# Exploring a minibinder for a Brevibacterium acetyltransferase

The target was an acetyltransferase (GNAT) domain-containing protein from Brevibacterium.

Target sequence: MSISLSRLDPNGADRSGLIEFFTGNDFPFHVRPAPWTADKVVEMIGTGAFCNDDNDSFWIFDDDLGVVGYVRIEDLNDDTPMFDLRLSTEFRGRGLGVACLSAVTDHVFETKDVKRFEGHTRADNIAMRSVFLRAGWSKEAHYRRSWPVAGHTPQDSVAYAILREEWESGVSVDVNWHDFP

Starting minibinder: MKGVTDYEIDEEKKEVKFRFNGRKYVITFDDNEIYFNGRQIEFPYNSKLKFTRKSAEYVVKQVVKNLRKIQSDL

Co-folded model of the target and the binder:
Amino acid sequence: MSISLSRLDPNGADRSGLIEFFTGNDFPFHVRPAPWTADKVVEMIGTGAFCNDDNDSFWIFDDDLGVVGYVRIEDLNDDTPMFDLRLSTEFRGRGLGVACLSAVTDHVFETKDVKRFEGHTRADNIAMRSVFLRAGWSKEAHYRRSWPVAGHTPQDSVAYAILREEWESGVSVDVNWHDFP
Amino acid sequence: MKGVTDYEIDEEKKEVKFRFNGRKYVITFDDNEIYFNGRQIEFPYNSKLKFTRKSAEYVVKQVVKNLRKIQSDL
Repeated sequence: MSISLSRLDPNGADRSGLIEFFTGNDFPFHVRPAPWTADKVVEMIGTGAFCNDDNDSFWIFDDDLGVVGYVRIEDLNDDTPMFDLRLSTEFRGRGLGVACLSAVTDHVFETKDVKRFEGHTRADNIAMRSVFLRAGWSKEAHYRRSWPVAGHTPQDSVAYAILREEWESGVSVDVNWHDFP
Repeated sequence: MKGVTDYEIDEEKKEVKFRFNGRKYVITFDDNEIYFNGRQIEFPYNSKLKFTRKSAEYVVKQVVKNLRKIQSDL
């Protein structure tokens, strides 16, 4: 398994692939969990949502399987970028998540002058939370009922991060959630 | 702080108010807990996080990143 990133050309070569990806896959833990409409994807392409001065988006390739997912690196004008990582439905539950997040993390620290890389997910997205921990990220926040779910009570969200020094050393520093004065 | 306006800190009330994307938000420090618009937030150090201008800025920055993530997921 060898994971690589290929930068999107949303208005050109990747327009139809983006439409197919977001209309053909189920993303249950996002604010809009149903598959997107083609019109929604076209709208996002037209506004530059995938690639602009604050966001940079990529296909995630596996040498054997082809395109397995998508990532948007977000908040590039902040000292700590974030991301939106999505695996195609058929490639979930196969142990690809850690390799994908690790490849994205490598890309960020190799190409951006940042000290931290951060991710947020719904608290009930157990699969993504396991990926964070196995990739050496640490939980840094829990927000109660911050994540809207249309027609339902909002869900909790959680934040994880990895430090450049942890990425360089390969050693995670534990966060003490219960330390006292 | 990216996207934050009308930032007001009240040291006596241990309260920070700000506006982000047209909406008003409030963060309140209790000695043991931190609240964002009346909902508790947990950070690794927040059970003992004393209210200061610096700690208030840190919490506002973290909350705003969470808001940006949620808004970008649309």

Every structure and binding effect described here was computed, not measured.

## 1. K65->R

The first substitution, K65->R in the binder's helix, was predicted to be deleterious. The lysine had formed salt bridges with target D75 and D78, hydrogen-bonded to the backbone of target T80, and rested against target M82 and E118. With arginine, the complex could not be modelled reliably. The charge was unchanged, so the broader guanidinium group may have fitted this site poorly. The starting design remained the current lead.

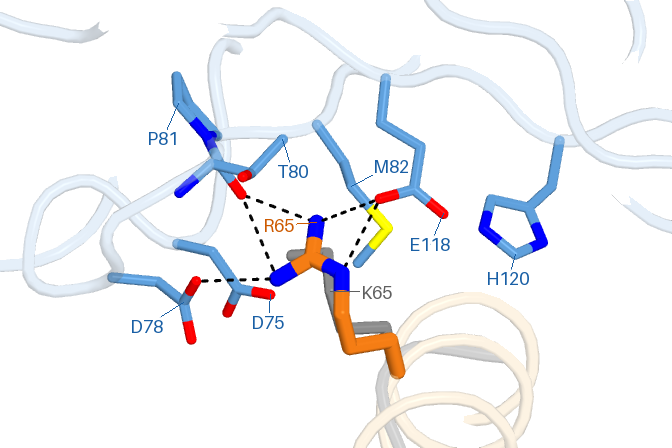
K65->R beside target D75, D78, T80 and M82, with the old side chain in gray, the new one in orange and target residues in blue. Each close-up shows one of several predicted models, with close polar atoms joined by dashes; the text goes by what most predictions agree on, which may be fewer bonds.

## 2. I70->M

Further along the helix, I70->M was strongly disfavored by the calculation and was dropped. Isoleucine had nestled against the target loop formed by S146, W147 and P148, whereas the methionine candidate yielded no dependable binding geometry. Both residues are hydrophobic, which suggests that a compact, branched shape suited this patch better than a long, flexible one.

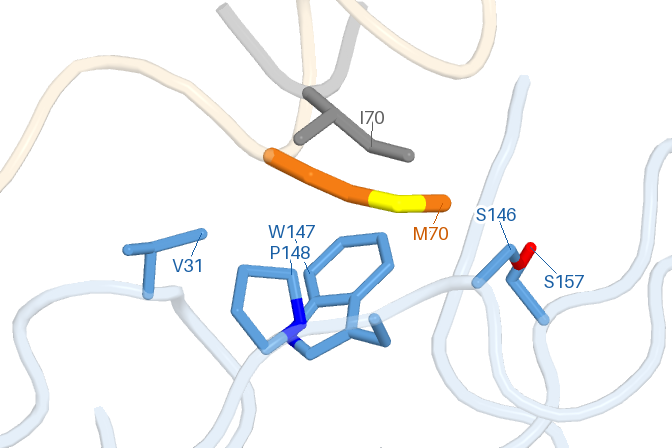
I70->M next to target S146, W147 and P148.

## 3. D73->V

D73->V, near the end of the helix, was predicted to weaken binding. The aspartate had made a salt bridge with target R86 and hydrogen bonds to target H30 and the V31 backbone, though it also lay near the negatively charged target D84. Valine's placement was uncertain, but losing those polar partners probably cost more than removing the repulsion gained. The current lead kept D73.

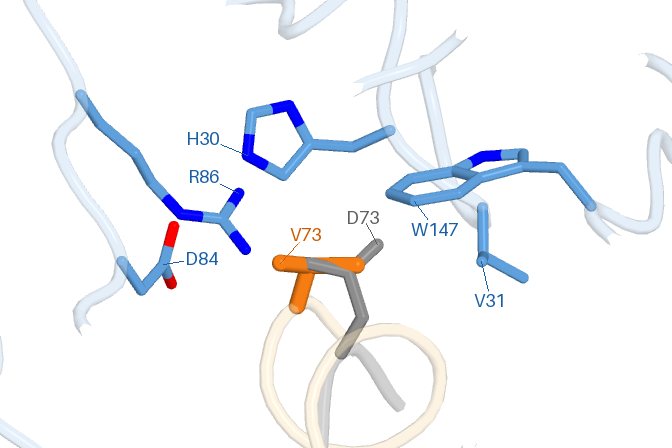
D73->V among target H30, V31, D84 and R86.

## 4. E42->Y

In the binder's fifth strand, E42->Y was predicted to be highly beneficial. Glutamate had contributed only a backbone-to-backbone hydrogen bond with target H142. Tyrosine preserved that bond and added side-chain packing against target H142 and R144. Aromatic rings sit well against histidine and arginine, so this new surface plausibly drove the gain. Elsewhere, the backbone of binder L74 picked up a hydrogen bond to target R32. This candidate became the current lead.

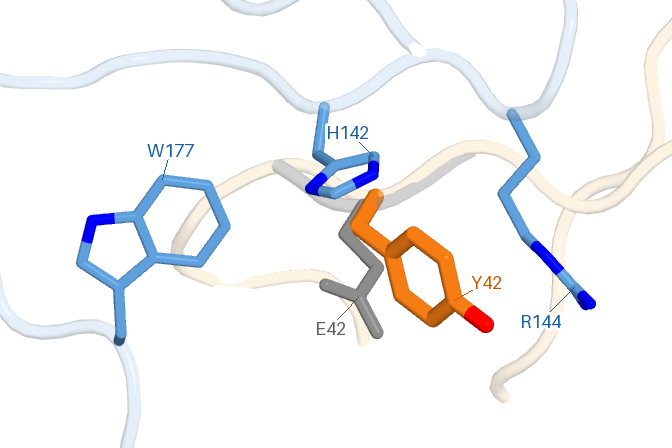
E42->Y alongside target H142, R144 and W177.

## 5. K2->Y and L74->E

Substituting near both ends of the binder, K2->Y with L74->E, was predicted to be very damaging. K2 had formed salt bridges with target D54 and D75. L74 had touched target V31 and used its backbone to hydrogen-bond with target R32 and K40. No trustworthy arrangement emerged for the candidate, and this comparison alone could not assign blame to either substitution. Neither was kept.

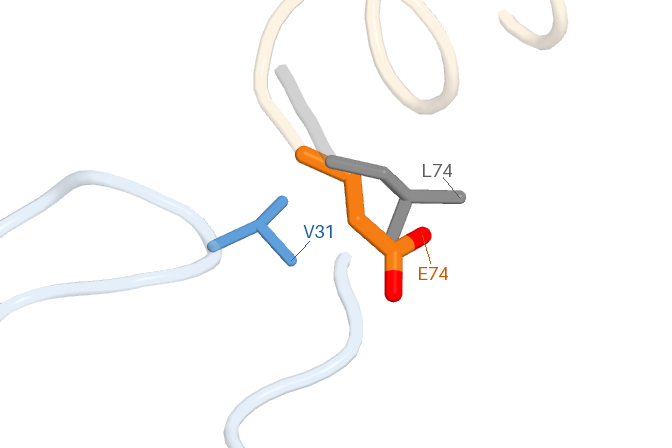
L74->E near target V31.

## 6. Q62->P

The helix substitution Q62->P was predicted to weaken binding sharply and was discarded. The backbone hydrogen bond from this position to target Y143 survived, while binder N66 lost one to target S146. That small difference hardly explained so large a penalty. Proline lacks the amide hydrogen that a helix relies on, so strain within the binder was a plausible cause.

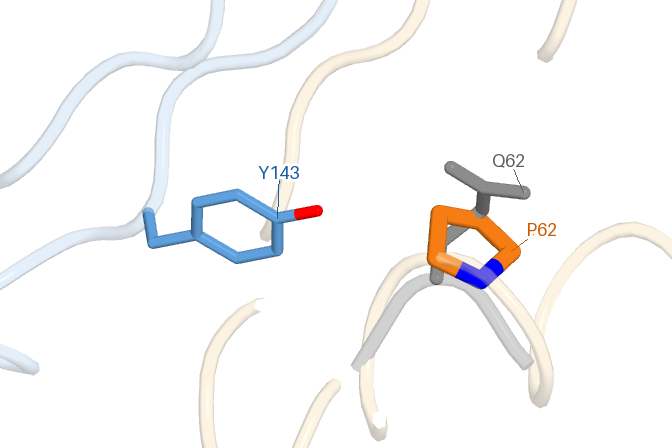
Q62->P beside target Y143.

## 7. N66->L

One helical turn along, N66->L was predicted to be advantageous. Asparagine had hydrogen-bonded to target H120, S146 and S157 while lying against target H120 and Y143. Leucine gave up those bonds but kept the packing, suggesting that this aromatic-lined site preferred a nonpolar occupant. Polar groups must shed water to bind, and their new hydrogen bonds do not always repay that cost.

Binder Q40 also gained a backbone-to-backbone hydrogen bond with target R144, while binder Q62 lost its bond to target Y143. The candidate took over as the current lead.

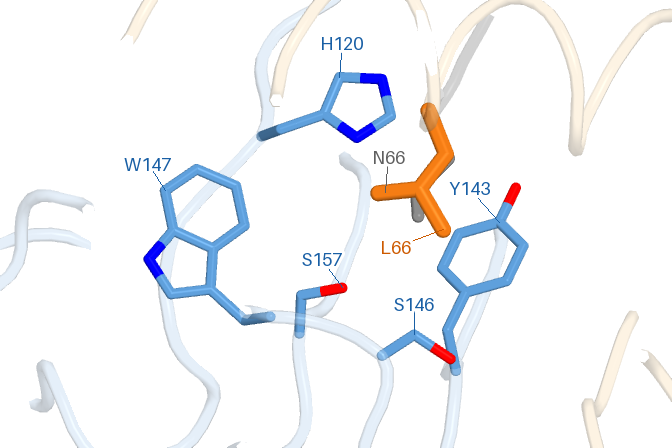
N66->L surrounded by target H120, Y143, S146, W147 and S157.

## 8. S47->A

S47->A, in a binder loop, was predicted to be neutral. Neither serine nor alanine made a persistent contact with the target, so removing the hydroxyl apparently had little to disturb. The current lead stayed as it was.

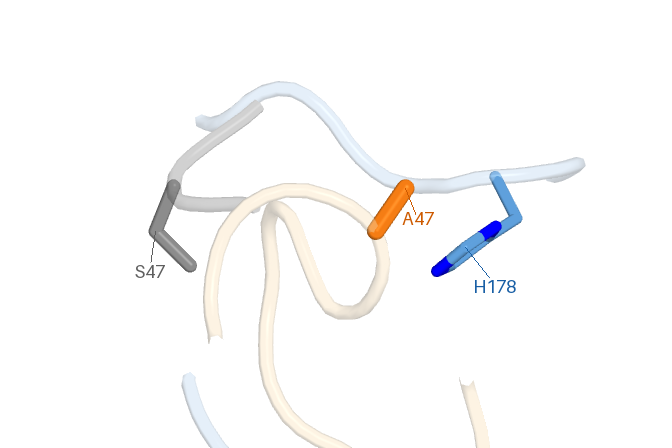
S47->A near target H178, with the old binder superimposed on the new pose.

## 9. R39->N and I41->V

Two substitutions in the fifth strand, R39->N and I41->V, were together favored by the calculation. Arginine had lain against target R144 and R145 and hydrogen-bonded to their backbones, whereas asparagine only rested on R144. Valine maintained isoleucine's contact with target Y143. Meanwhile, binder Y42 gained packing with target F180, and binder D73 with target W147.

Removing a positive charge beside two target arginines may have helped, or the smaller side chains may have let the binder settle more closely. Neither substitution was tested alone, so the credit belonged to the pair, and both entered the current lead.

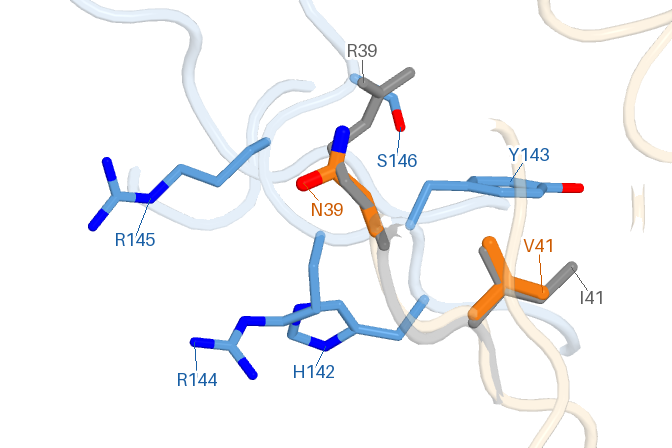
R39->N and I41->V facing target Y143, R144 and R145.

## 10. L74->Q

At the binder's C-terminus, L74->Q was predicted to be tolerated, with no clear gain. Glutamine made the same backbone hydrogen bonds to target R32 and K40 as leucine, and such bonds need no particular side chain. A new contact between binder K48 and target D179 brought no evident benefit, and the substitution was not adopted.

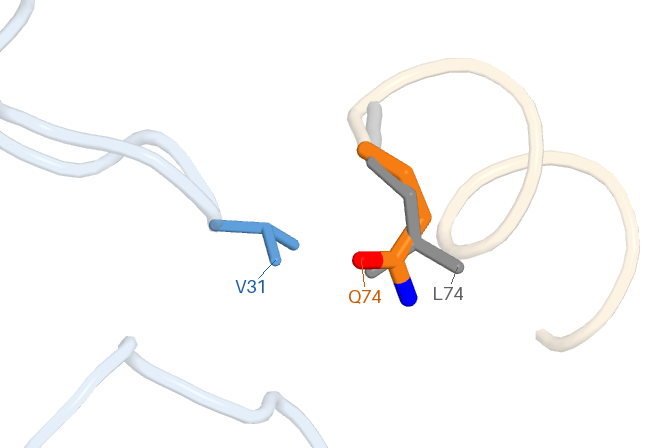
L74->Q close to target V31.

## 11. L74->E

On its own, L74->E was predicted to leave binding essentially unchanged, and the current lead retained leucine. Glutamate kept the backbone bonds to target R32 and K40 and also leaned on target V31. This pointed to K2->Y as the likelier problem in the fifth candidate, although that pair had been tested on an earlier lead.

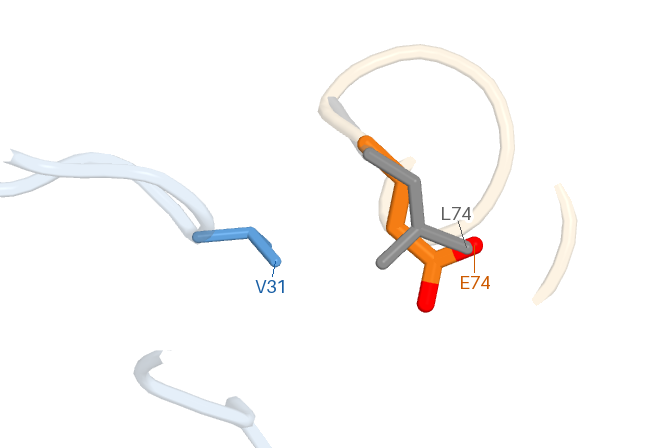
L74->E next to target V31.

## 12. S47->A and L74->Q

Combining S47->A with L74->Q was also neutral in the calculation. Alanine only grazed target D179, where serine had had no lasting partner, and glutamine preserved the backbone bonds to target R32 and K40. Two individually neutral substitutions revealed no joint benefit, so neither was carried forward.

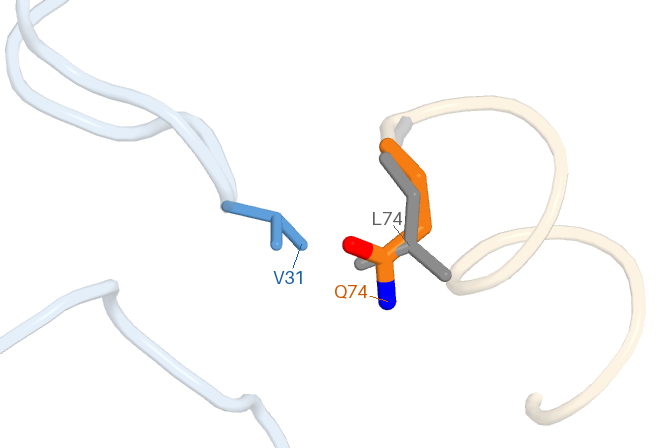
L74->Q, from the double substitution, beside target V31.

## 13. L66->V

Back in the helix, L66->V was predicted to be tolerated without improving on the current lead, which kept leucine. Leucine had reached target H120, Y143 and W147, while the shorter valine touched only Y143. Binder I70 and L74 gained packing on target V31, but binder D73 lost its contact with target W147, and binder L74 its bond to target R32. Nonpolar contact with Y143 may therefore have mattered more than filling the whole site.

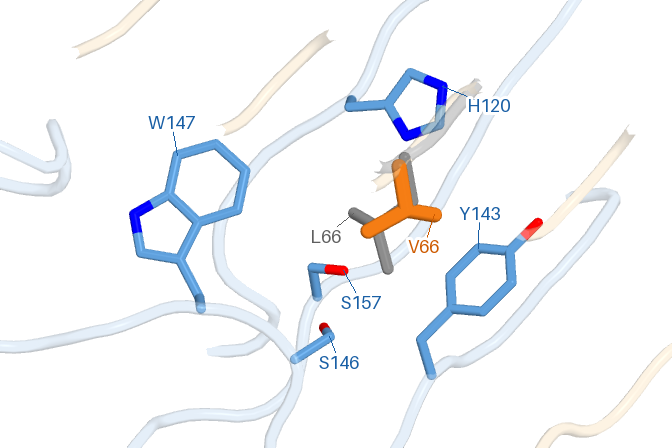
L66->V among target H120, Y143 and W147.

## 14. V41->F and K69->H

Pairing V41->F in the strand with K69->H in the helix was predicted to be severely deleterious. Valine had sat against target Y143. Lysine had formed a salt bridge with target E74, hydrogen-bonded to the backbone of target F83, and run along target M82, H120 and W147.

The candidate could not be placed on the target with confidence and was set aside. Phenylalanine may have been too bulky, and histidine lacks lysine's reach and dependable charge, but their effects could not be separated.

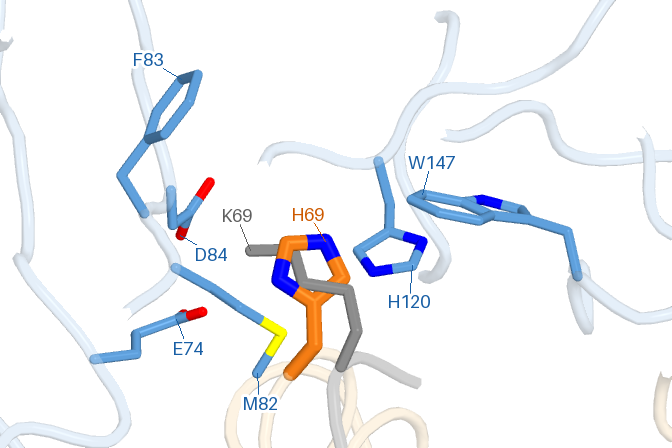
K69->H amid target E74, M82, F83, H120 and W147.

## 15. F43->N

In the loop after the fifth strand, F43->N was heavily disfavored by the calculation and was not kept. Phenylalanine had packed against target A141 and Y143, whereas asparagine merely brushed target E140, A141, H142 and W177. Binder L74 gained a contact with target V31, but three other binder residues lost partners: Q40 its backbone bond to target R144, Y42 its packing on target F180, and L66 its packing on target W147. The ring thus appeared to steady both strand and helix against the target.

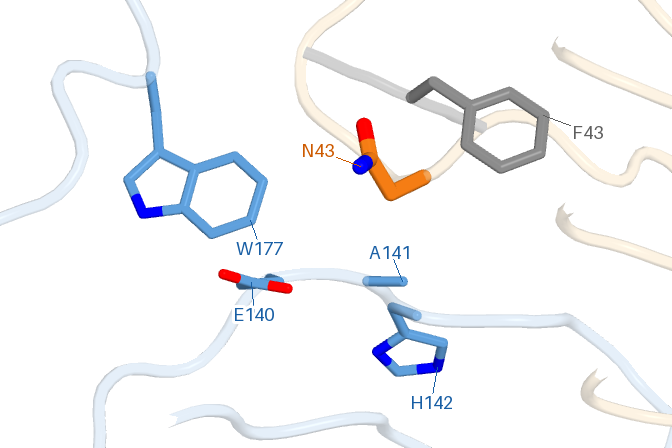
F43->N near target E140, A141, H142 and W177, with the old binder overlaid on the new pose.

## What the target wants from a binder

The best design was the ninth candidate, carrying R39->N, I41->V, E42->Y and N66->L. It was predicted to bind much better than the starting design, with a confidently modelled interface.

Final sequence: MKGVTDYEIDEEKKEVKFRFNGRKYVITFDDNEIYFNGNQVYFPYNSKLKFTRKSAEYVVKQVVKLLRKIQSDL

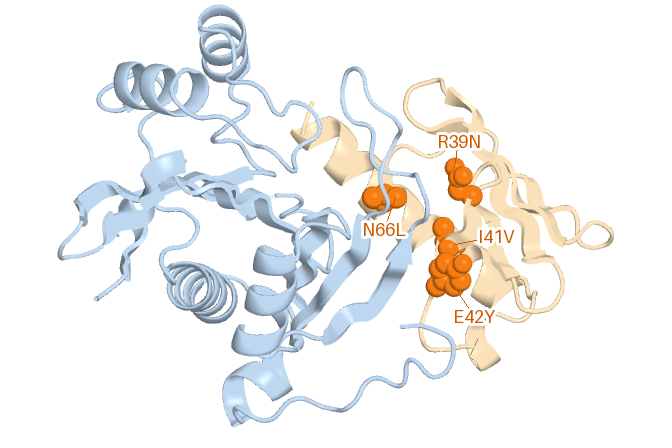
The final complex, with the target in pale blue, the binder in pale orange and the side chains that differ from the start as orange spheres.

The predictions favored a binder strand that paired its backbone with target H142 and R144, backed by aromatic rings: tyrosine at binder position 42 and phenylalanine at 43. Asparagine at 39 and valine at 41 were favored as a pair.

On the binder's helix, they favored leucine or valine at 66 against target Y143, and isoleucine at 70 against target W147 and P148. Around these sat complementary charges, with binder K65 and K69 meeting target D75, D78 and E74, and binder D73 meeting target R86. Binder K61 and R68 added salt bridges and P44 added packing, though none of the three was varied. Binder positions 47 and 74 accepted the alternatives tested there alone.

The calculations argued against proline at binder position 62, a small polar residue at 43, valine at 73, and even the conservative-looking K65->R and I70->M. K2->Y, V41->F and K69->H also warranted caution, although each was disfavored only as part of a pair.